Designing a minibinder against UPF0158 protein PA5073

This site asks a binder to cover greasy side chains and proline-rich loops while satisfying acidic groups on one side and basic groups on the other. The target is UPF0158 protein PA5073 from Gammaproteobacteria, possibly a single domain of it, and the binder has 70 residues and two main helices. All structures and binding effects described here come from computation, not experiment.

Target sequence: MRPMTIDIDELAFALDTPGIDHYLDLYSGKVLLISAEAPDPELDALLENEPERLLLIDPLSTTQSLGLMQDFLREVEEPHAYATLANALQSRKPFKAFKHSLMEYPELLQDWYRYQNERLREWALDWLEDNDIQPAARQSPTSLLPPPGKPFA

Starting binder: MKKDKKEEEKEAKGYLRAIRALVVLDRLIEKLEKSDDPEYKEEVKFFRKNKREVKALIRDFKYYILDLIQ

Each variant is compared with its parent, the best design so far. Swapped residues belong to the binder, and the partners they touch belong to the target.

We begin with Y15H+I19L+L66F+D67E. In the first helix, Y15 hydrogen-bonds to the backbone of target P18 and I19 touches I20. In the second, L66 touches F95 and D67 hydrogen-bonds to the F95 and K96 backbone. The binder bearing these swaps is predicted to stick far worse than the parent. No reliable placement emerges, so the contacts cannot single out a cause.

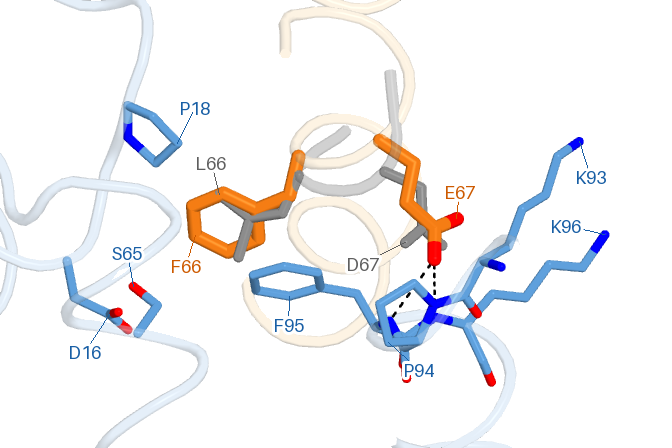
D67E and L66F near target K93, F95 and K96, with old side chains gray, new ones orange and target residues blue. The close-ups each come from a single predicted structure, whose polar contacts are dashed; only those that persist from model to model count as bonds in the text.

D60Y+D67W replaces two second-helix acids, one paired with target K99 and the other holding the F95 and K96 backbone. Should these swaps be made, predicted recognition will stay about the same. Y60 lies along target P148 to P151 and W67 touches K93, so new packing may offset the lost polar bonds. The parent stays.

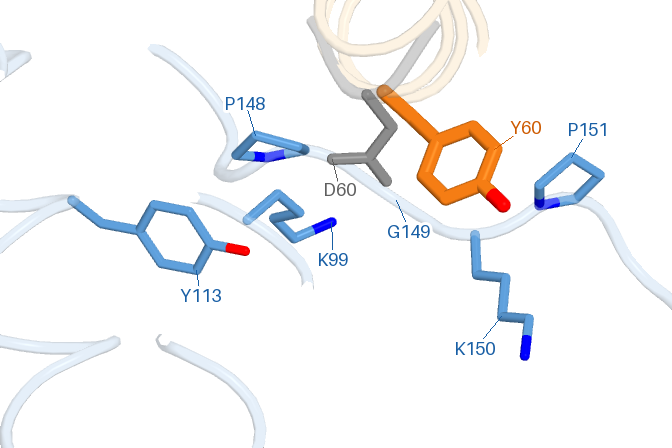
D60Y with target K99 and P148 to P151.

L57V+Y63W changes a residue with no lasting partner and a tyrosine that touches target M69, F95 and K99 and hydrogen-bonds to W112. In silico, the pair should leave affinity roughly unchanged. W63 keeps those neighbours and adds F98 but loses the hydrogen bond, suggesting room for a larger ring without net benefit. Neither swap is kept.

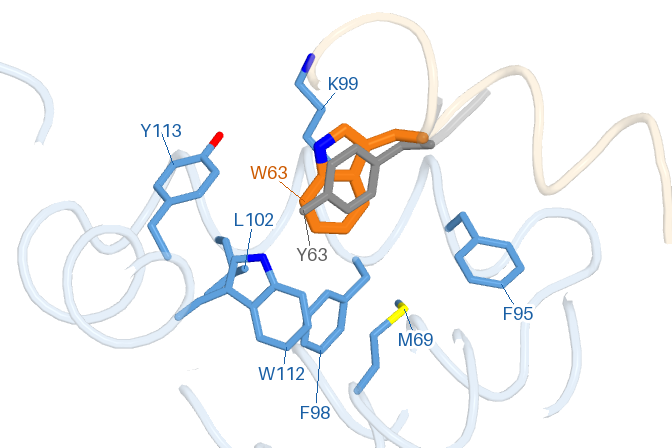
Y63W among target M69, F95, F98, K99 and W112.

In E8H+K51H+K62V+L66F, the first three old residues form salt bridges with target K93, E10 and D16 respectively, and L66 touches F95. After these swaps, predicted affinity is far lower. The binder moves, both histidines lack steady partners, and V62 retains only P18. The lost charge pairs probably outweigh the wider contacts of F66.

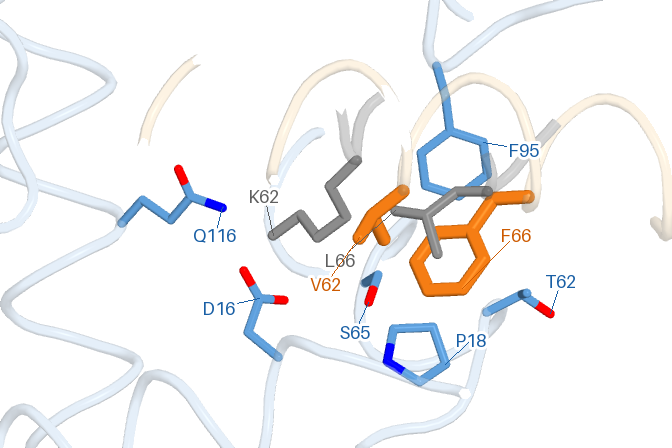
L66F and K62V near target D16, P18, T62, S65 and F95.

R20K+D26E+D60N+K62R alters residues beside target E37, E10, K99 and D16 respectively. The binder bearing them is expected to stick about as well as the parent, which stays. The chemistry is largely conserved: K20 still touches E37, E26 still faces a like charge, N60 hydrogen-bonds to K99, and R62 pairs with D16.

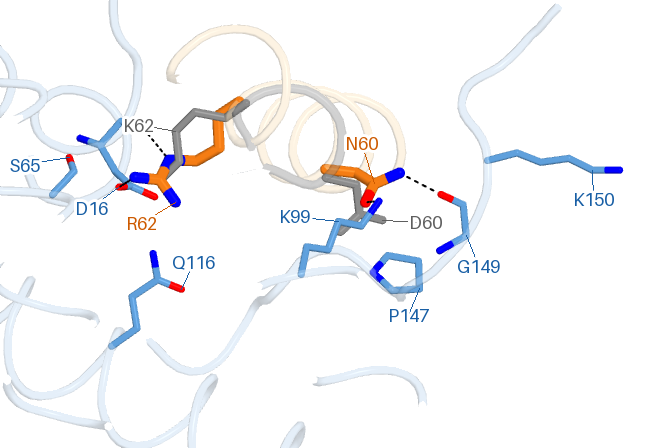
K62R and D60N near target D16 and K99.

K55M+L68I replaces a second-helix lysine that pairs with target E10 and touches F13, along with a leucine that has no regular partner. Should both be made, modelled recognition will continue essentially unaltered. M55 touches F13 and L145, apparently trading a salt bridge for comparable nonpolar contact. The parent is retained.

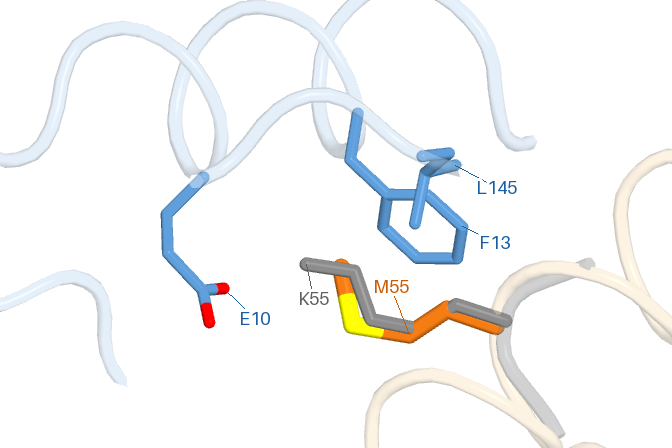
K55M with target E10, F13 and L145.

G14L+K55W changes that same lysine and a first-helix glycine with no steady partner. In silico, the pair should raise affinity. W55 spreads across target D9, E10, F13, L145 and P146, while binder R52 and A56 gain backbone bonds to L144 and G149. The broad indole plausibly ties the target's helix to its proline-rich loop, although L14, still without a partner, might help by stabilizing the binder's own helix. This becomes the parent.

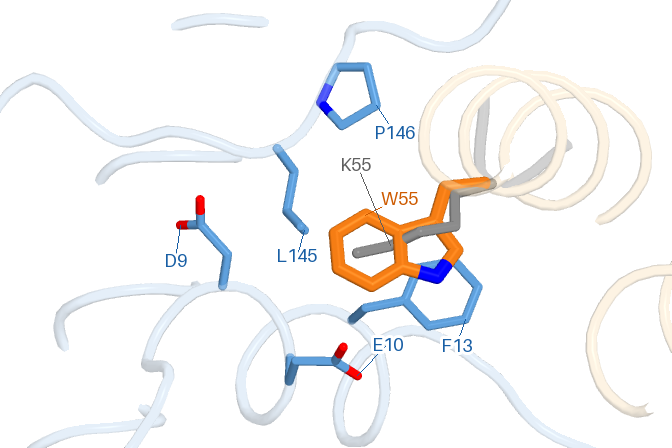
K55W with target D9, E10, F13, L145 and P146.

I58Y+Y63T acts on the second helix, where I58 touches target F13 and Y63 now meets M69, K99, P148 and W112. After these swaps, computed affinity is much lower. Y58 hydrogen-bonds to T17, but the binder shifts and loses salt bridges to R92, K93 and K96. Added bulk at 58, the short threonine at 63, or both may unseat it.

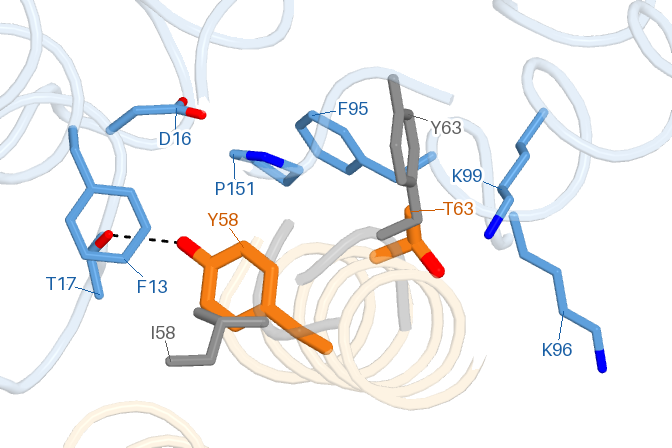
Y63T and I58Y near target F13, T17, F95 and K99.

Y64F+D67W removes the hydroxyl of a tyrosine that hydrogen-bonds to target K99 and H100, and the carboxylate holding the F95 and K96 backbone. This binder is predicted to stick far worse, and it has no dependable pose. W67 was tolerated alongside Y60 in the earlier parent, so losing both polar anchors together may be the problem.

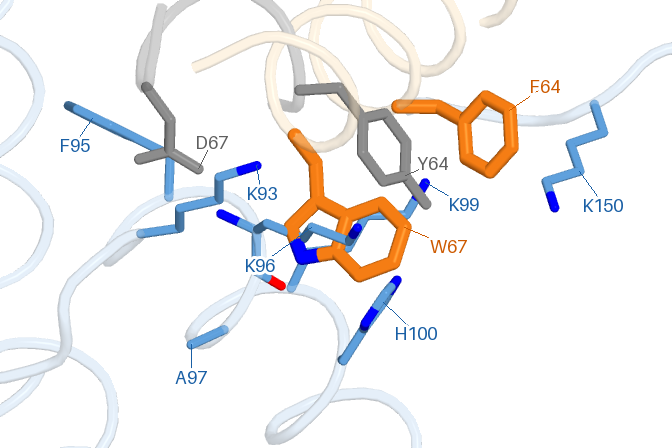
D67W and Y64F near target F95, K96, K99 and H100, with the variant laid onto the parent's pose.

K51H+W55A replaces the lysine paired with target E10 and the tryptophan spanning F13 and the loop. Should both be made, predicted recognition will deteriorate sharply. The model cannot place the binder with any certainty, plausibly because neighbouring charged and nonpolar anchors vanish together.

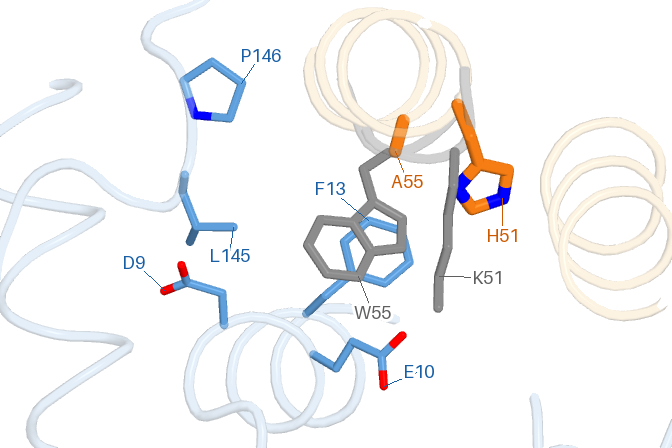
W55A and K51H near target E10, F13, L145 and P146.

E11Q+D26F+W55L+Y63F alters the partner of target K96, the acid near E10, the tryptophan over F13 and the tyrosine bonded to W112. In silico, these swaps should lower affinity greatly. The binder repositions, Q11 and F26 have no steady partners, and L55 reaches only L144. F63 still lies among M69, F95 and K99, so the damage may arise elsewhere.

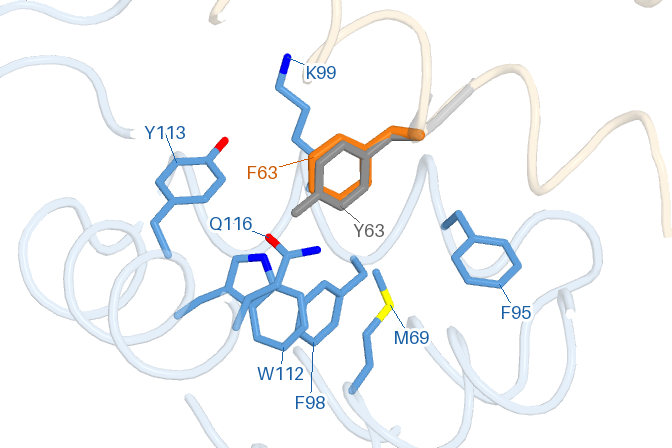
Y63F with target M69, F95, K99 and W112.

D26L+L57W replaces the first-helix acid near target E10 and a second-helix leucine that only brushes G149 and P151. After these swaps, predicted affinity is far lower. In a displaced pose, L26 touches L144, W57 finds no partner, and salt bridges to R92, K93 and K96 disappear. Removing a repulsion is evidently not enough when these nonpolar groups come with it.

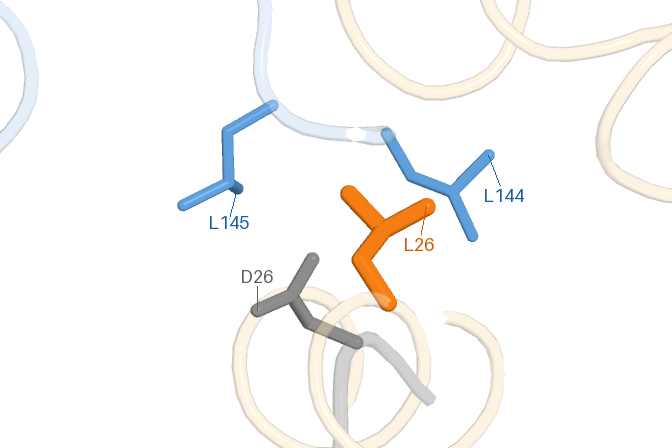
D26L near target L144 and L145, with the old binder laid onto the new pose.

L16K+D26N+L57T+Y63M revisits those positions and also changes the partnerless L16 and the tyrosine bonded to target W112. The binder bearing these swaps is predicted to stick better and becomes the parent. K16 touches E37, N26 touches L33, T57 meets P151 and bonds backbone to backbone with G149, and M63 rests against F95 and K99. Asparagine may relieve repulsion from E10 while staying small and polar, but no swap can be credited alone.

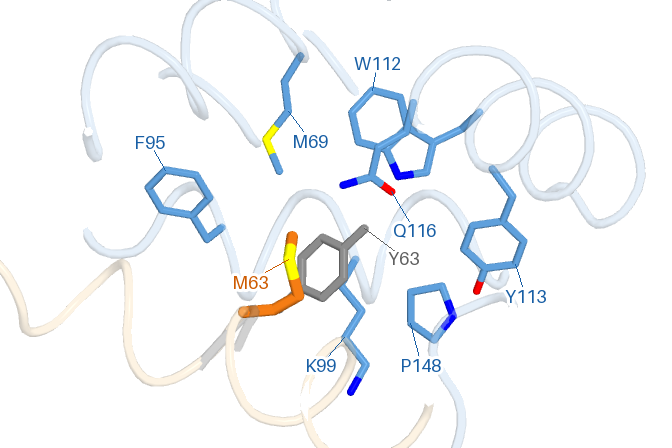
Y63M with target M69, F95, K99 and W112.

W55K+D60G replaces the tryptophan spanning target F13 and the loop, and an aspartate that pairs with K99 and touches P148 and G149. Should both be made, modelled recognition will deteriorate. K55 regains the E10 salt bridge but no longer covers D9 or L145, and G60 holds K99 only through its backbone. Reduced coverage and the lost K99 charge pair are both plausible causes.

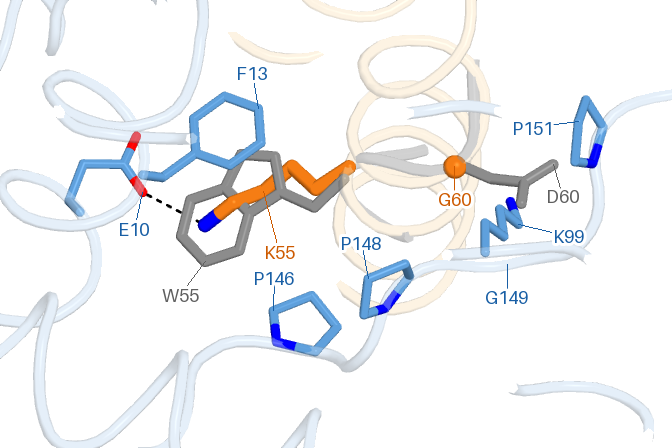
W55K and D60G near target E10, F13, K99 and P146.

N26I+I58Y changes the residues touching target L33 and F13 respectively. In silico, the pair should lower affinity substantially. I26 loses L33, Y58 again bonds to T17, and the binder slips out of its bridges to K93 and K96. Both swaps echo earlier displaced variants, suggesting that 26 disfavors hydrophobic groups and 58 disfavors a large ring.

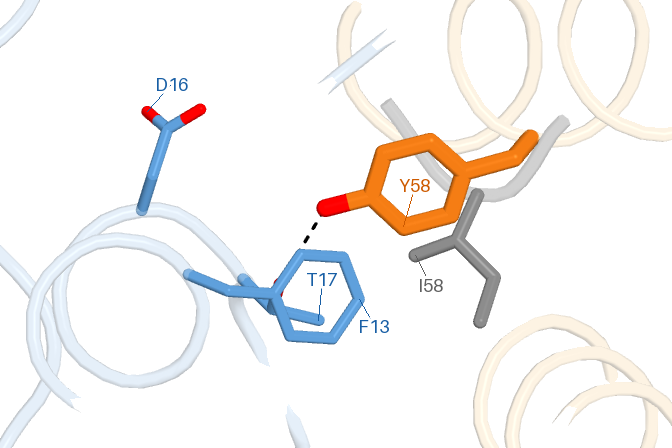
I58Y with target F13, D16 and T17.

In Y15I+R48Y+D67E+I69P, Y15 and D67 start out bonded to target backbone, at P18 and at F95 and K96, while R48 grazes E10 and I69 touches P18. After these swaps, computed affinity is far lower. Y48 finds S140 and P141 and P69 skims K93, but I15 and E67 have no lasting partners. The lost backbone bonds are a likely cost, as even a slightly longer acid can miss a fixed partner.

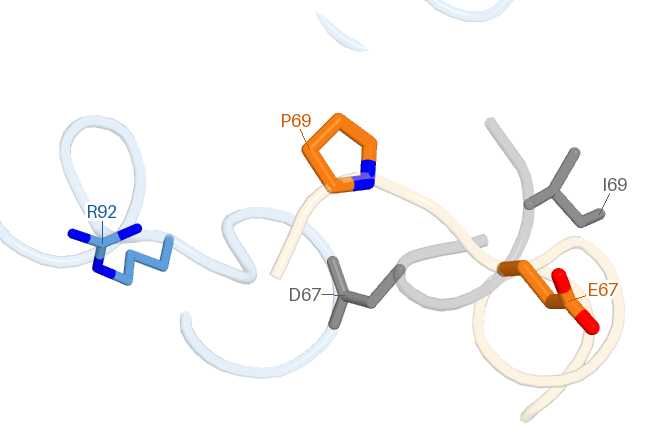
D67E and I69P near target R92, with the old binder laid onto the new pose.

K16R+R27H+R52Y+A56L replaces a lysine touching target E37, arginines paired with D40 and D9, and an alanine close against P146 and G149. This binder is expected to stick far worse than the parent. Y52 bonds to the P146 and P147 backbone and L56 touches P148, but R16 hardly reaches E37 and H27 loses its partners. The new loop contacts apparently cannot repay the lost salt bridges.

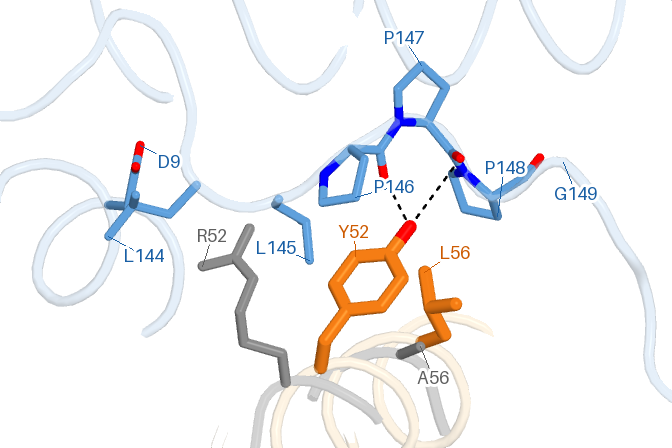
R52Y and A56L near target D9 and L144 to G149.

L25A+R27N+W55K+R59F changes a partnerless leucine, the arginine paired with target D40, the tryptophan over F13, and an arginine linking D16, Q116, N117 and the P146 backbone. Should these swaps be made, predicted recognition will deteriorate severely. No trustworthy pose remains. Phenylalanine cannot reproduce the polar network of R59, though the other losses may matter as much.

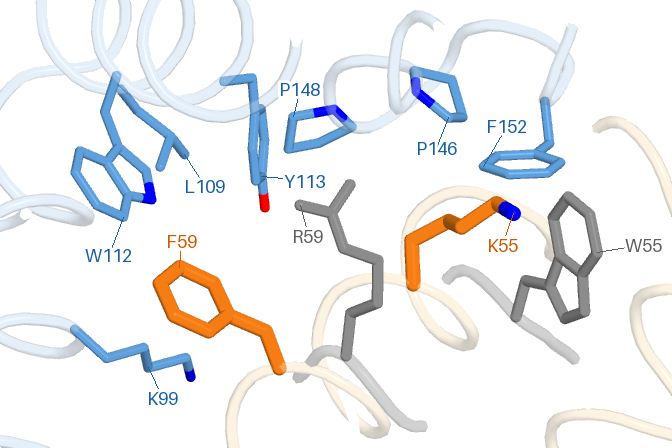
R59F and W55K near target Y113, P146 and P148.

The best design overall carries G14L+K55W and L16K+D26N+L57T+Y63M. It has a confidently modelled interface and is predicted to bind better than the start.

Final binder: MKKDKKEEEKEAKLYKRAIRALVVLNRLIEKLEKSDDPEYKEEVKFFRKNKREVWATIRDFKMYILDLIQ

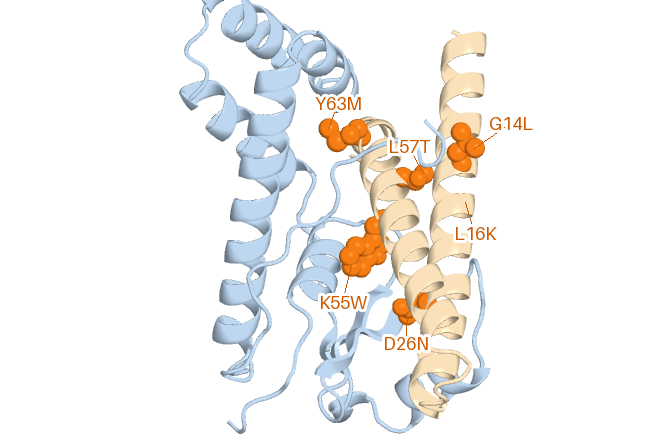
The final complex, with the target pale blue, the binder pale orange and side chains that differ from the start as orange spheres.

What does this target want? The predictions favor a nonpolar centre, with tryptophan at binder position 55 spanning target F13 and the proline-rich loop, and aliphatic side chains at 22, 23, 58 and 66. Position 63 appears to need a sizeable hydrophobic group but not a ring, and the small polar N26 and T57 suit the margins.

Around that centre, they favor matching charges. Binder R27, K51, R52, R59 and K62 face target acids, while binder D4, E8, E11 and D60 face target bases, although 60 also tolerates asparagine or tyrosine. Binder Y15, Y64 and D67 supply hydrogen bonds worth preserving.

The predictions argue against hydrophobic groups at 26, tyrosine at 58, phenylalanine at 66, glutamate at 67, shrinking W55, and removing several polar anchors at once. Because every variant combines swaps, these preferences remain inferences from patterns across variants.